Scientist: The target is 6-phosphogluconate dehydrogenase from Actinomycetes, possibly just one domain of it: MSTMNMHIGLIGLGKMGASMRTRLRENGVEVTGYDRNADVTDVATLQDLVDALPSPKAVWVMVPSGAITKAVITEVGELLGTGDLVIDGGNSRFSDDFVHAALLAEKGIDYIDAGVSGGV

The starting binder is a 117-residue nanobody: QVQLQESGGGLVQAGGSLRLSCAASGSMTRMGGGGWYRQAPGKQRELVAVIHVIMKIRADSVKGRFTISRDNAKNTVYLQMDSLRPEDTAVYYCNAAMRPFRKLWYWGQGTQVTVSS

The predicted pose of the binder on its target:
């Protein structure tokens, strides 16, 4: 893992997302997390999440697969730009990966499906 | 009309090594980033490793054993697999975002890796 001095965004702070935030921080990765649940979130809005990140920005999405993941990817894609990265940790189906990647590619944003693996 | 071609798979004894290659073809394309995924029979596809300009990601199960690298001049991503175990047996797929046609997300056809005990 080659992530020294890395600062990433993390969307979705349910059980798995919150655990990932803790593990990443324990391994020296700076993490800003966003969730609509004020009890767990690091920032109040998705815009605040994106604004906190250095360019090129990396955002890891840890929400349930399907419609929720697509909605989040669509929304974050409006806030990111060319050269930025979205990592889908929601265990998306292969066919959905094509849709997610296509949406982001229109904005020059790269997409990685990491839903079955954990580590940075 | 971008094609990804995996190569380097095969049968290997436990403890051995293989080097997988994923080469992109096409006169107007460049590989922007690349990754390796694997699927064993009856199992879900899982990430093995990804190399991107921002970061490298590697599955915990292969940490310390597999290394991903990239050769931009050859439009190729490599997976060096050392200390192979029978549980590494799977079809290995490469995936890449191709430039300038970033709208398409490409998979290769897969290469079989079989690790005998």

Where do they meet?

Colleague: The binder's CDR2 lies against target strand residues W60, L85, I87, D110 and I112, while its W105 and W107 rest on the target helix spanning F94 to A101. Numbering runs sequentially along each chain, without an antibody scheme. All structures and binding outcomes here are computed, not measured.

Scientist: The starting design is our reference until something beats it. Binder A59, in CDR2, grazes target S117. What do you predict for A59N?

Colleague: Probably weaker engagement. The variant has no reliable pose, so its contacts are unknown, but asparagine may need more room than alanine.

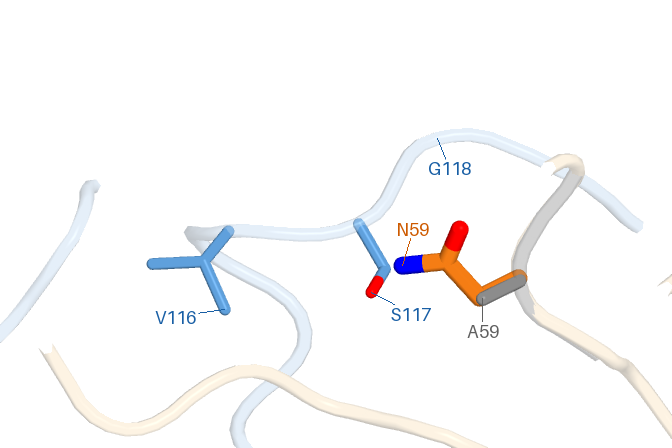
A59N is overlaid on the earlier pose, with the old side chain gray, the new one orange, and target V116, S117 and G118 blue. In every panel, a dashed line is a polar contact in that particular model; a bond that most other predictions lack is treated as absent in the text.

Scientist: Binder R102, in CDR3, hydrogen-bonds to the backbone of target G108. What does R102Y do to affinity?

Colleague: The prediction is that it reduces it. No dependable complex emerges; perhaps the stiffer tyrosine cannot reach that backbone as arginine does.

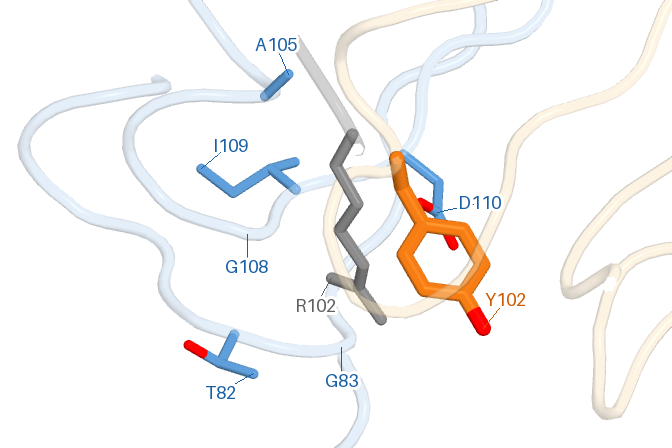
R102Y is overlaid on the earlier pose near target G108.

Scientist: In CDR2, H52 contacts target L85 and hydrogen-bonds to target D110, while binder I54 touches target P56 and L85. Would H52P with I54L bind better or worse?

Colleague: Worse than the reference, as modelled, with an uncertain pose. Proline cannot donate that hydrogen bond and may distort the backbone, but this round doesn't separate the replacements.

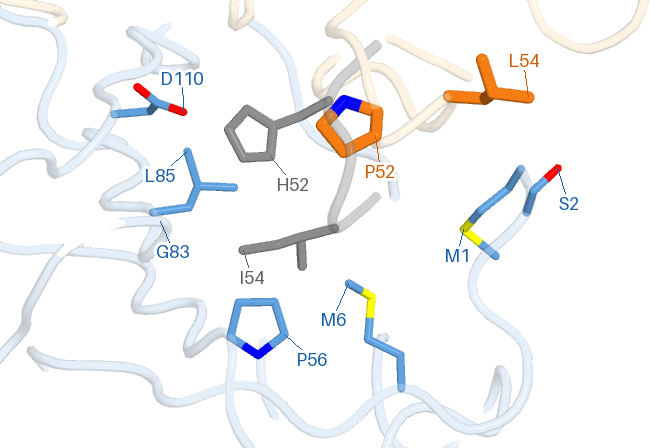
H52P and I54L are overlaid on the earlier pose near target P56, L85 and D110.

Scientist: Back to binder A59, beside target S117. How does binding shift, if at all, with A59V?

Colleague: Predicted binding shifts downward, and the pose is unsettled. Polar and nonpolar replacements both lose, suggesting that size is the problem.

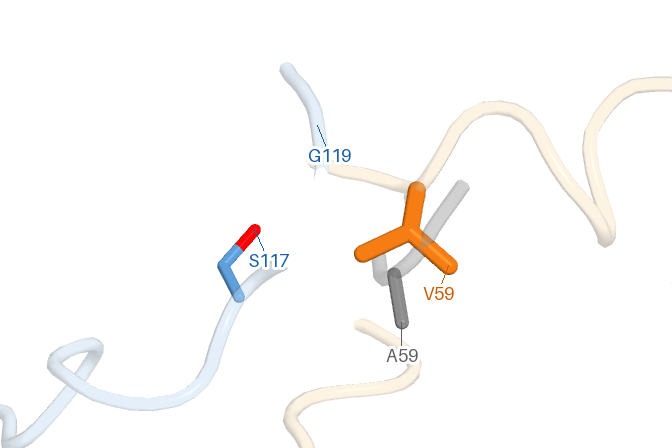
A59V is shown with target S117 and G119.

Scientist: K56, in CDR2, just brushes target V120. Predict the consequence of K56T.

Colleague: Probably stronger engagement, so K56T joins the reference. Threonine only skims target G119 and V120, and those contacts don't explain the gain.

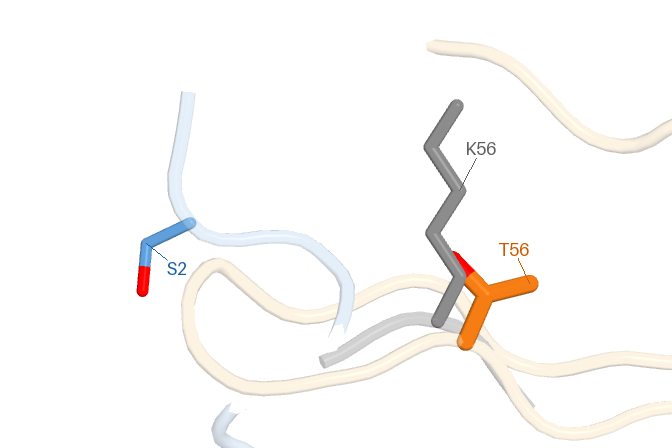
K56T is shown with target S2.

Scientist: Also in CDR2, M55 rests against target M6, L85, I87 and V120, and binder I57 against target W60 and I87. What does M55L plus I57W do to affinity?

Colleague: It is expected to reduce it sharply. There is no trustworthy pose. Tryptophan may overfill this hydrophobic patch, though either replacement could be responsible.

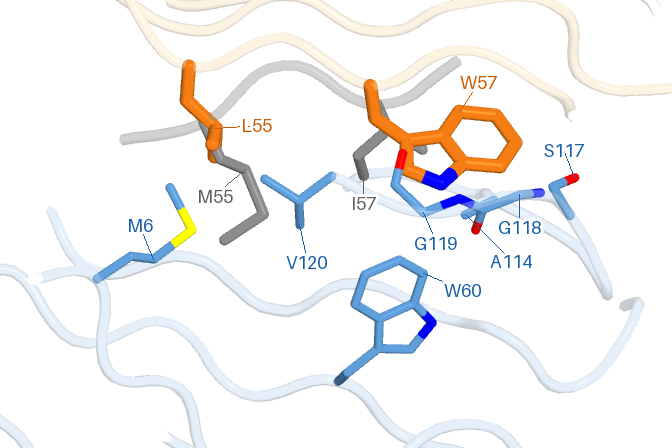
M55L and I57W are overlaid on the earlier pose near target M6, W60 and V120.

Scientist: Would I57T alone, at that contact with target W60 and I87, bind better or worse?

Colleague: Far worse than the reference, by prediction, with no clear placement. The smaller, polar threonine probably covers those nonpolar side chains poorly.

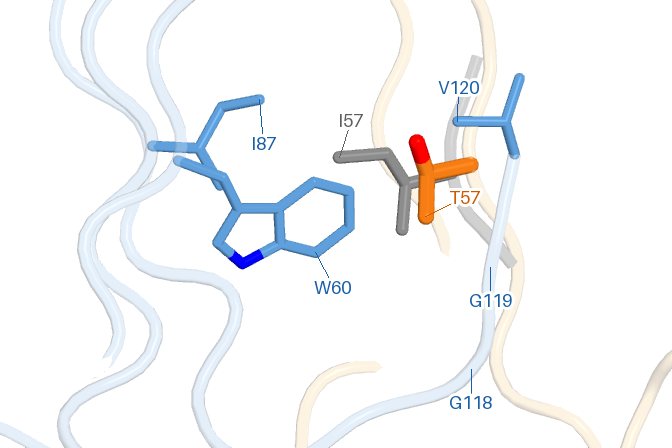
I57T is overlaid on the earlier pose near target W60 and I87.

Scientist: G33, in CDR1, has no steady contact, and binder I54 touches target P56 and L85. How does binding shift with G33W and I54L together?

Colleague: It shifts upward in the prediction, and both enter the reference. Binder W33 lies against target D110 and I112, while binder L54 keeps isoleucine's partners. The added ring plausibly supplies extra contact surface, but neither replacement is tested alone.

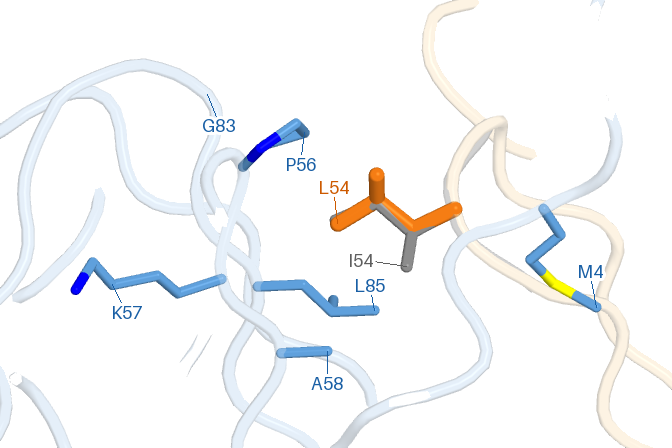
I54L is shown with target P56 and L85.

Scientist: V50, in CDR2, sits against target I112. What consequence do you expect from V50T?

Colleague: Probably much weaker engagement. The pose is unreliable, but since threonine nearly matches valine's shape, the likely cost is putting a hydroxyl against a hydrophobic surface.

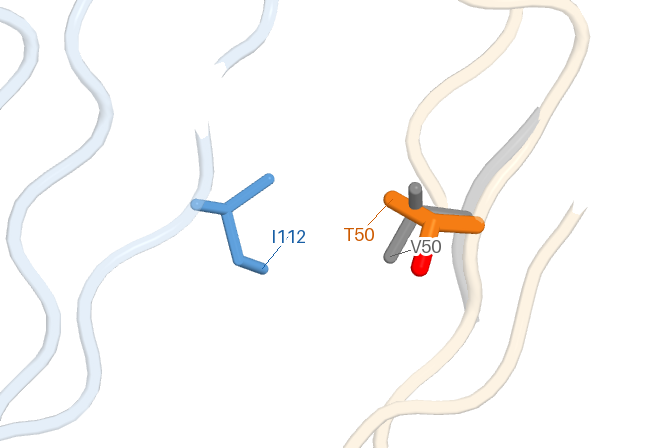
V50T is overlaid on the earlier pose near target I112.

Scientist: Binder L54 meets target P56 and L85. What does L54Y do to affinity?

Colleague: It greatly reduces predicted affinity and leaves no convincing pose. Tyrosine may be too long and rigid for a spot that accommodates leucine or isoleucine.

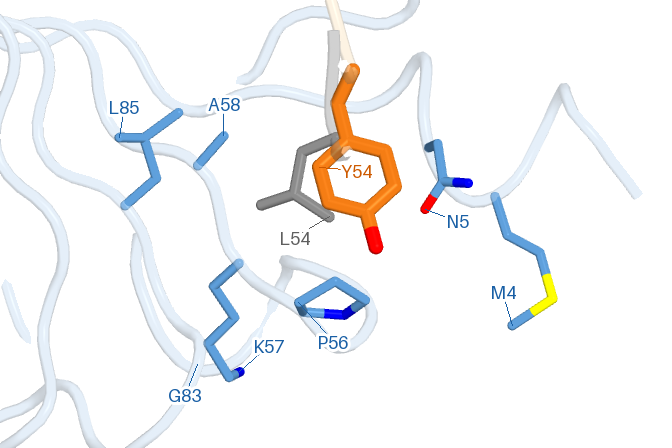
L54Y is shown with target P56, A58 and L85.

Scientist: W105, in CDR3, contacts target D97, F98, A101 and Y111. Would W105Q bind better or worse?

Colleague: Far worse than the reference, as computed. It cannot be placed with confidence; glutamine presumably lacks the broad aromatic face needed to span the target's helix and strand.

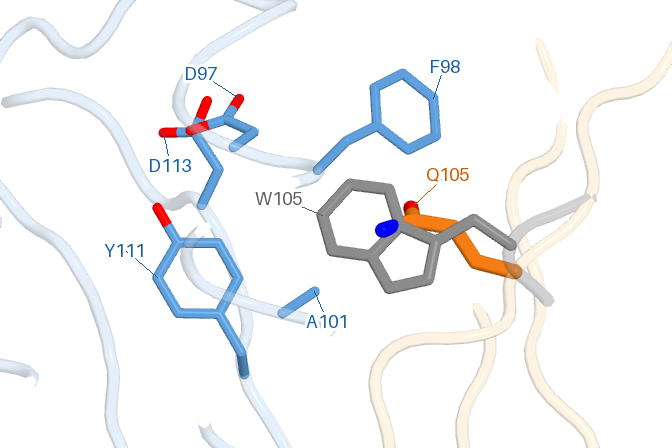
W105Q is overlaid on the earlier pose near target D97, F98, A101 and Y111.

Scientist: Binder H52 now touches target L85 and I112 and still hydrogen-bonds to target D110. Binder A59 grazes target S117 and G118. How does binding shift with H52R plus A59I?

Colleague: Modelled binding shifts steeply downward, without a settled pose. Isoleucine may crowd binder position 59, and arginine may fit poorly despite the nearby negative charge. Their effects can't be separated.

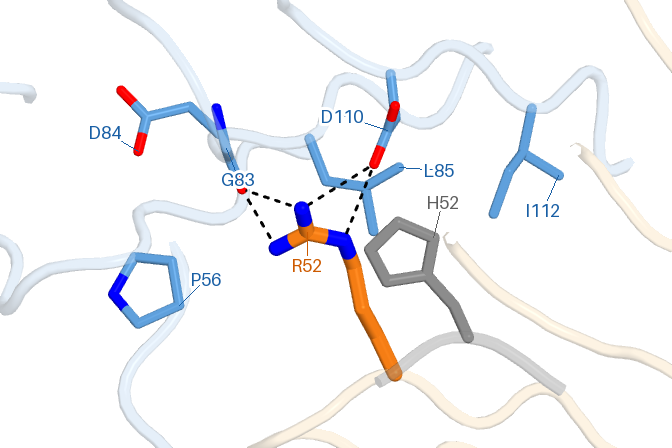
H52R is shown with target L85, D110 and I112.

Scientist: Binder W33 touches target D110 and I112, and binder M55 now meets target L85, I87 and V120. Predict the consequence of W33Y with M55I.

Colleague: Probably no real change in engagement, so the reference stays. Binder Y33 keeps both partners and adds target Y111, hydrogen-bonding to its backbone. Binder I55 touches target M6 and I87 but loses methionine's other two partners. Elsewhere, binder Y37 and W107 gain contacts with target D113 and F98, respectively. Gains and losses may cancel, or both replacements may simply be tolerated.

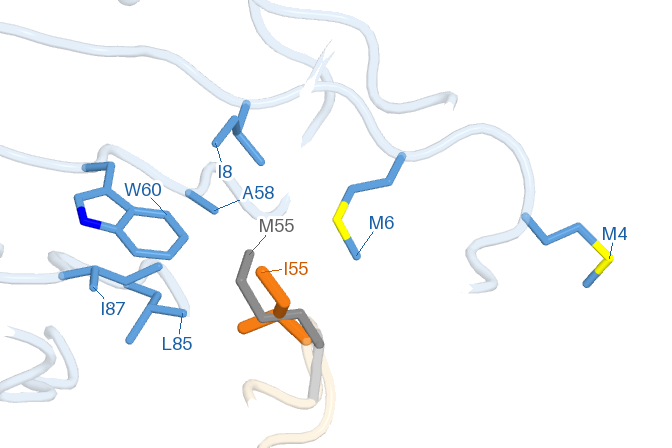
M55I is shown with target M6, L85 and I87.

Scientist: Binder A59 still lightly touches target S117 and G118. What does A59Y do to affinity?

Colleague: It reduces it severely, according to the prediction. No firm pose results, but a large ring faring so badly fits the idea of limited room beside this target loop.

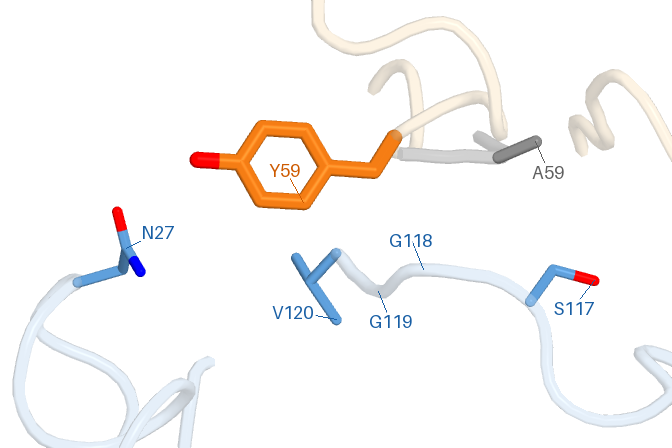
A59Y is overlaid on the earlier pose near target S117 and G118.

Scientist: Binder L54 contacts target P56 and L85, and binder R102 now rests against target G108. Would L54K with R102Y bind better or worse?

Colleague: Far worse than the reference is the expectation, and the pose is unresolved. R102Y already loses alone in an earlier round, and lysine may add a penalty by bringing charge to a nonpolar patch.

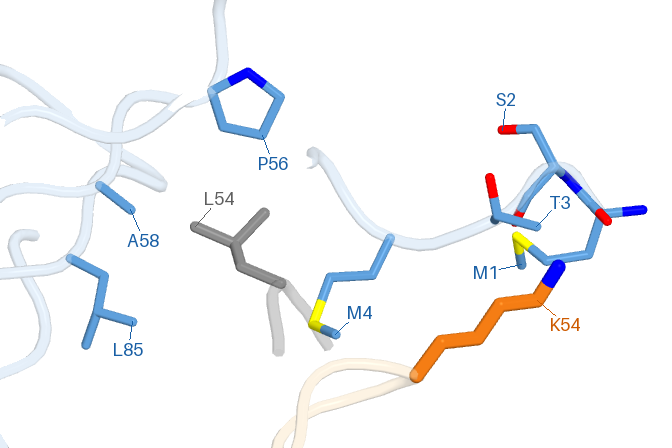
L54K is overlaid on the earlier pose near target P56 and L85.

Scientist: G32, in CDR1, makes no consistent target contact. How does binding shift, if at all, with G32R?

Colleague: Predicted binding shifts strongly upward, making this the reference. Binder R32 forms a salt bridge with target D110, while binder R99 loses its own bridge to that residue. Binder D60 trades a salt bridge with target R23 for a backbone hydrogen bond with target S117, and binder W105 loses contact with target Y111. The new arginine may be better placed to pair with the aspartate, though the other rearrangements could also matter.

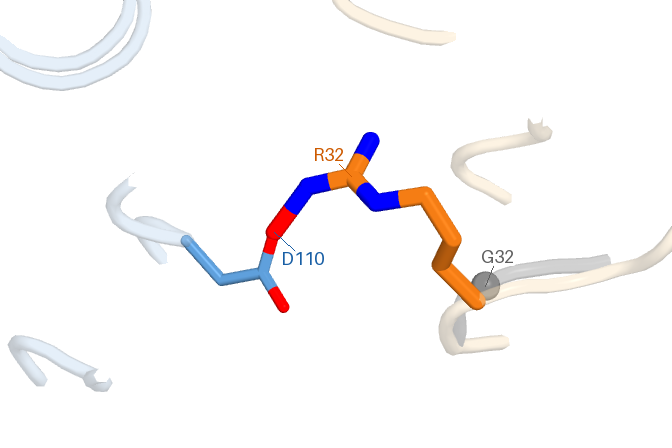
G32R is shown with target D110.

Scientist: Which design comes out best overall?

Colleague: The one carrying G32R, G33W, I54L and K56T, which has a confidently modelled interface and is predicted to bind far better than the start: QVQLQESGGGLVQAGGSLRLSCAASGSMTRMRWGGWYRQAPGKQRELVAVIHVLMTIRADSVKGRFTISRDNAKNTVYLQMDSLRPEDTAVYYCNAAMRPFRKLWYWGQGTQVTVSS

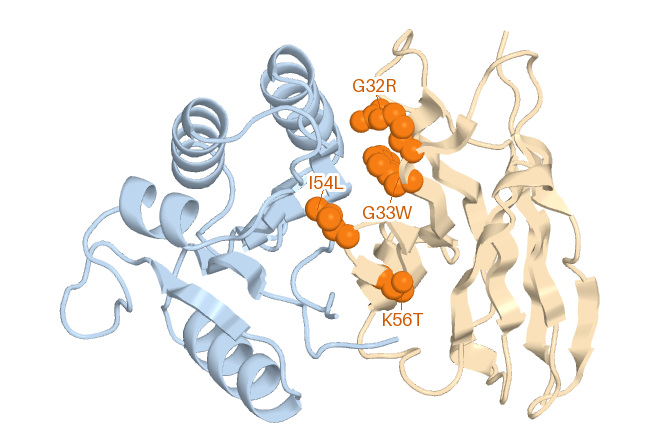
The final complex shows the target in pale blue and the binder in pale orange, with side chains that differ from the start as orange spheres.

Scientist: So what does this target want from a binder?

Colleague: The predictions favor medium-sized nonpolar side chains in CDR2: V50 against target I112, L54 against target P56 and L85, M55 against target M6, L85 and I87, and I57 against target W60, I87 and I112. They also favor surrounding target D110 with the binder's positively charged R32, hydrogen-bonding H52 and an aromatic ring at position 33.

On the target helix, they favor keeping the binder's large aromatic W105. Binder F101, L104 and W107 also lie there, and binder Y37, R58 and D60 hydrogen-bond to the target's backbone, though no round tests those six.

Elsewhere in the binder, they prefer threonine to lysine at 56, arginine to tyrosine at 102, and alanine to every larger residue tried at 59. They argue against polar threonine at 50 or 57 and tyrosine at 54. Lysine at 54, tryptophan at 57 and replacements of H52 also look risky, but that evidence comes only from paired changes.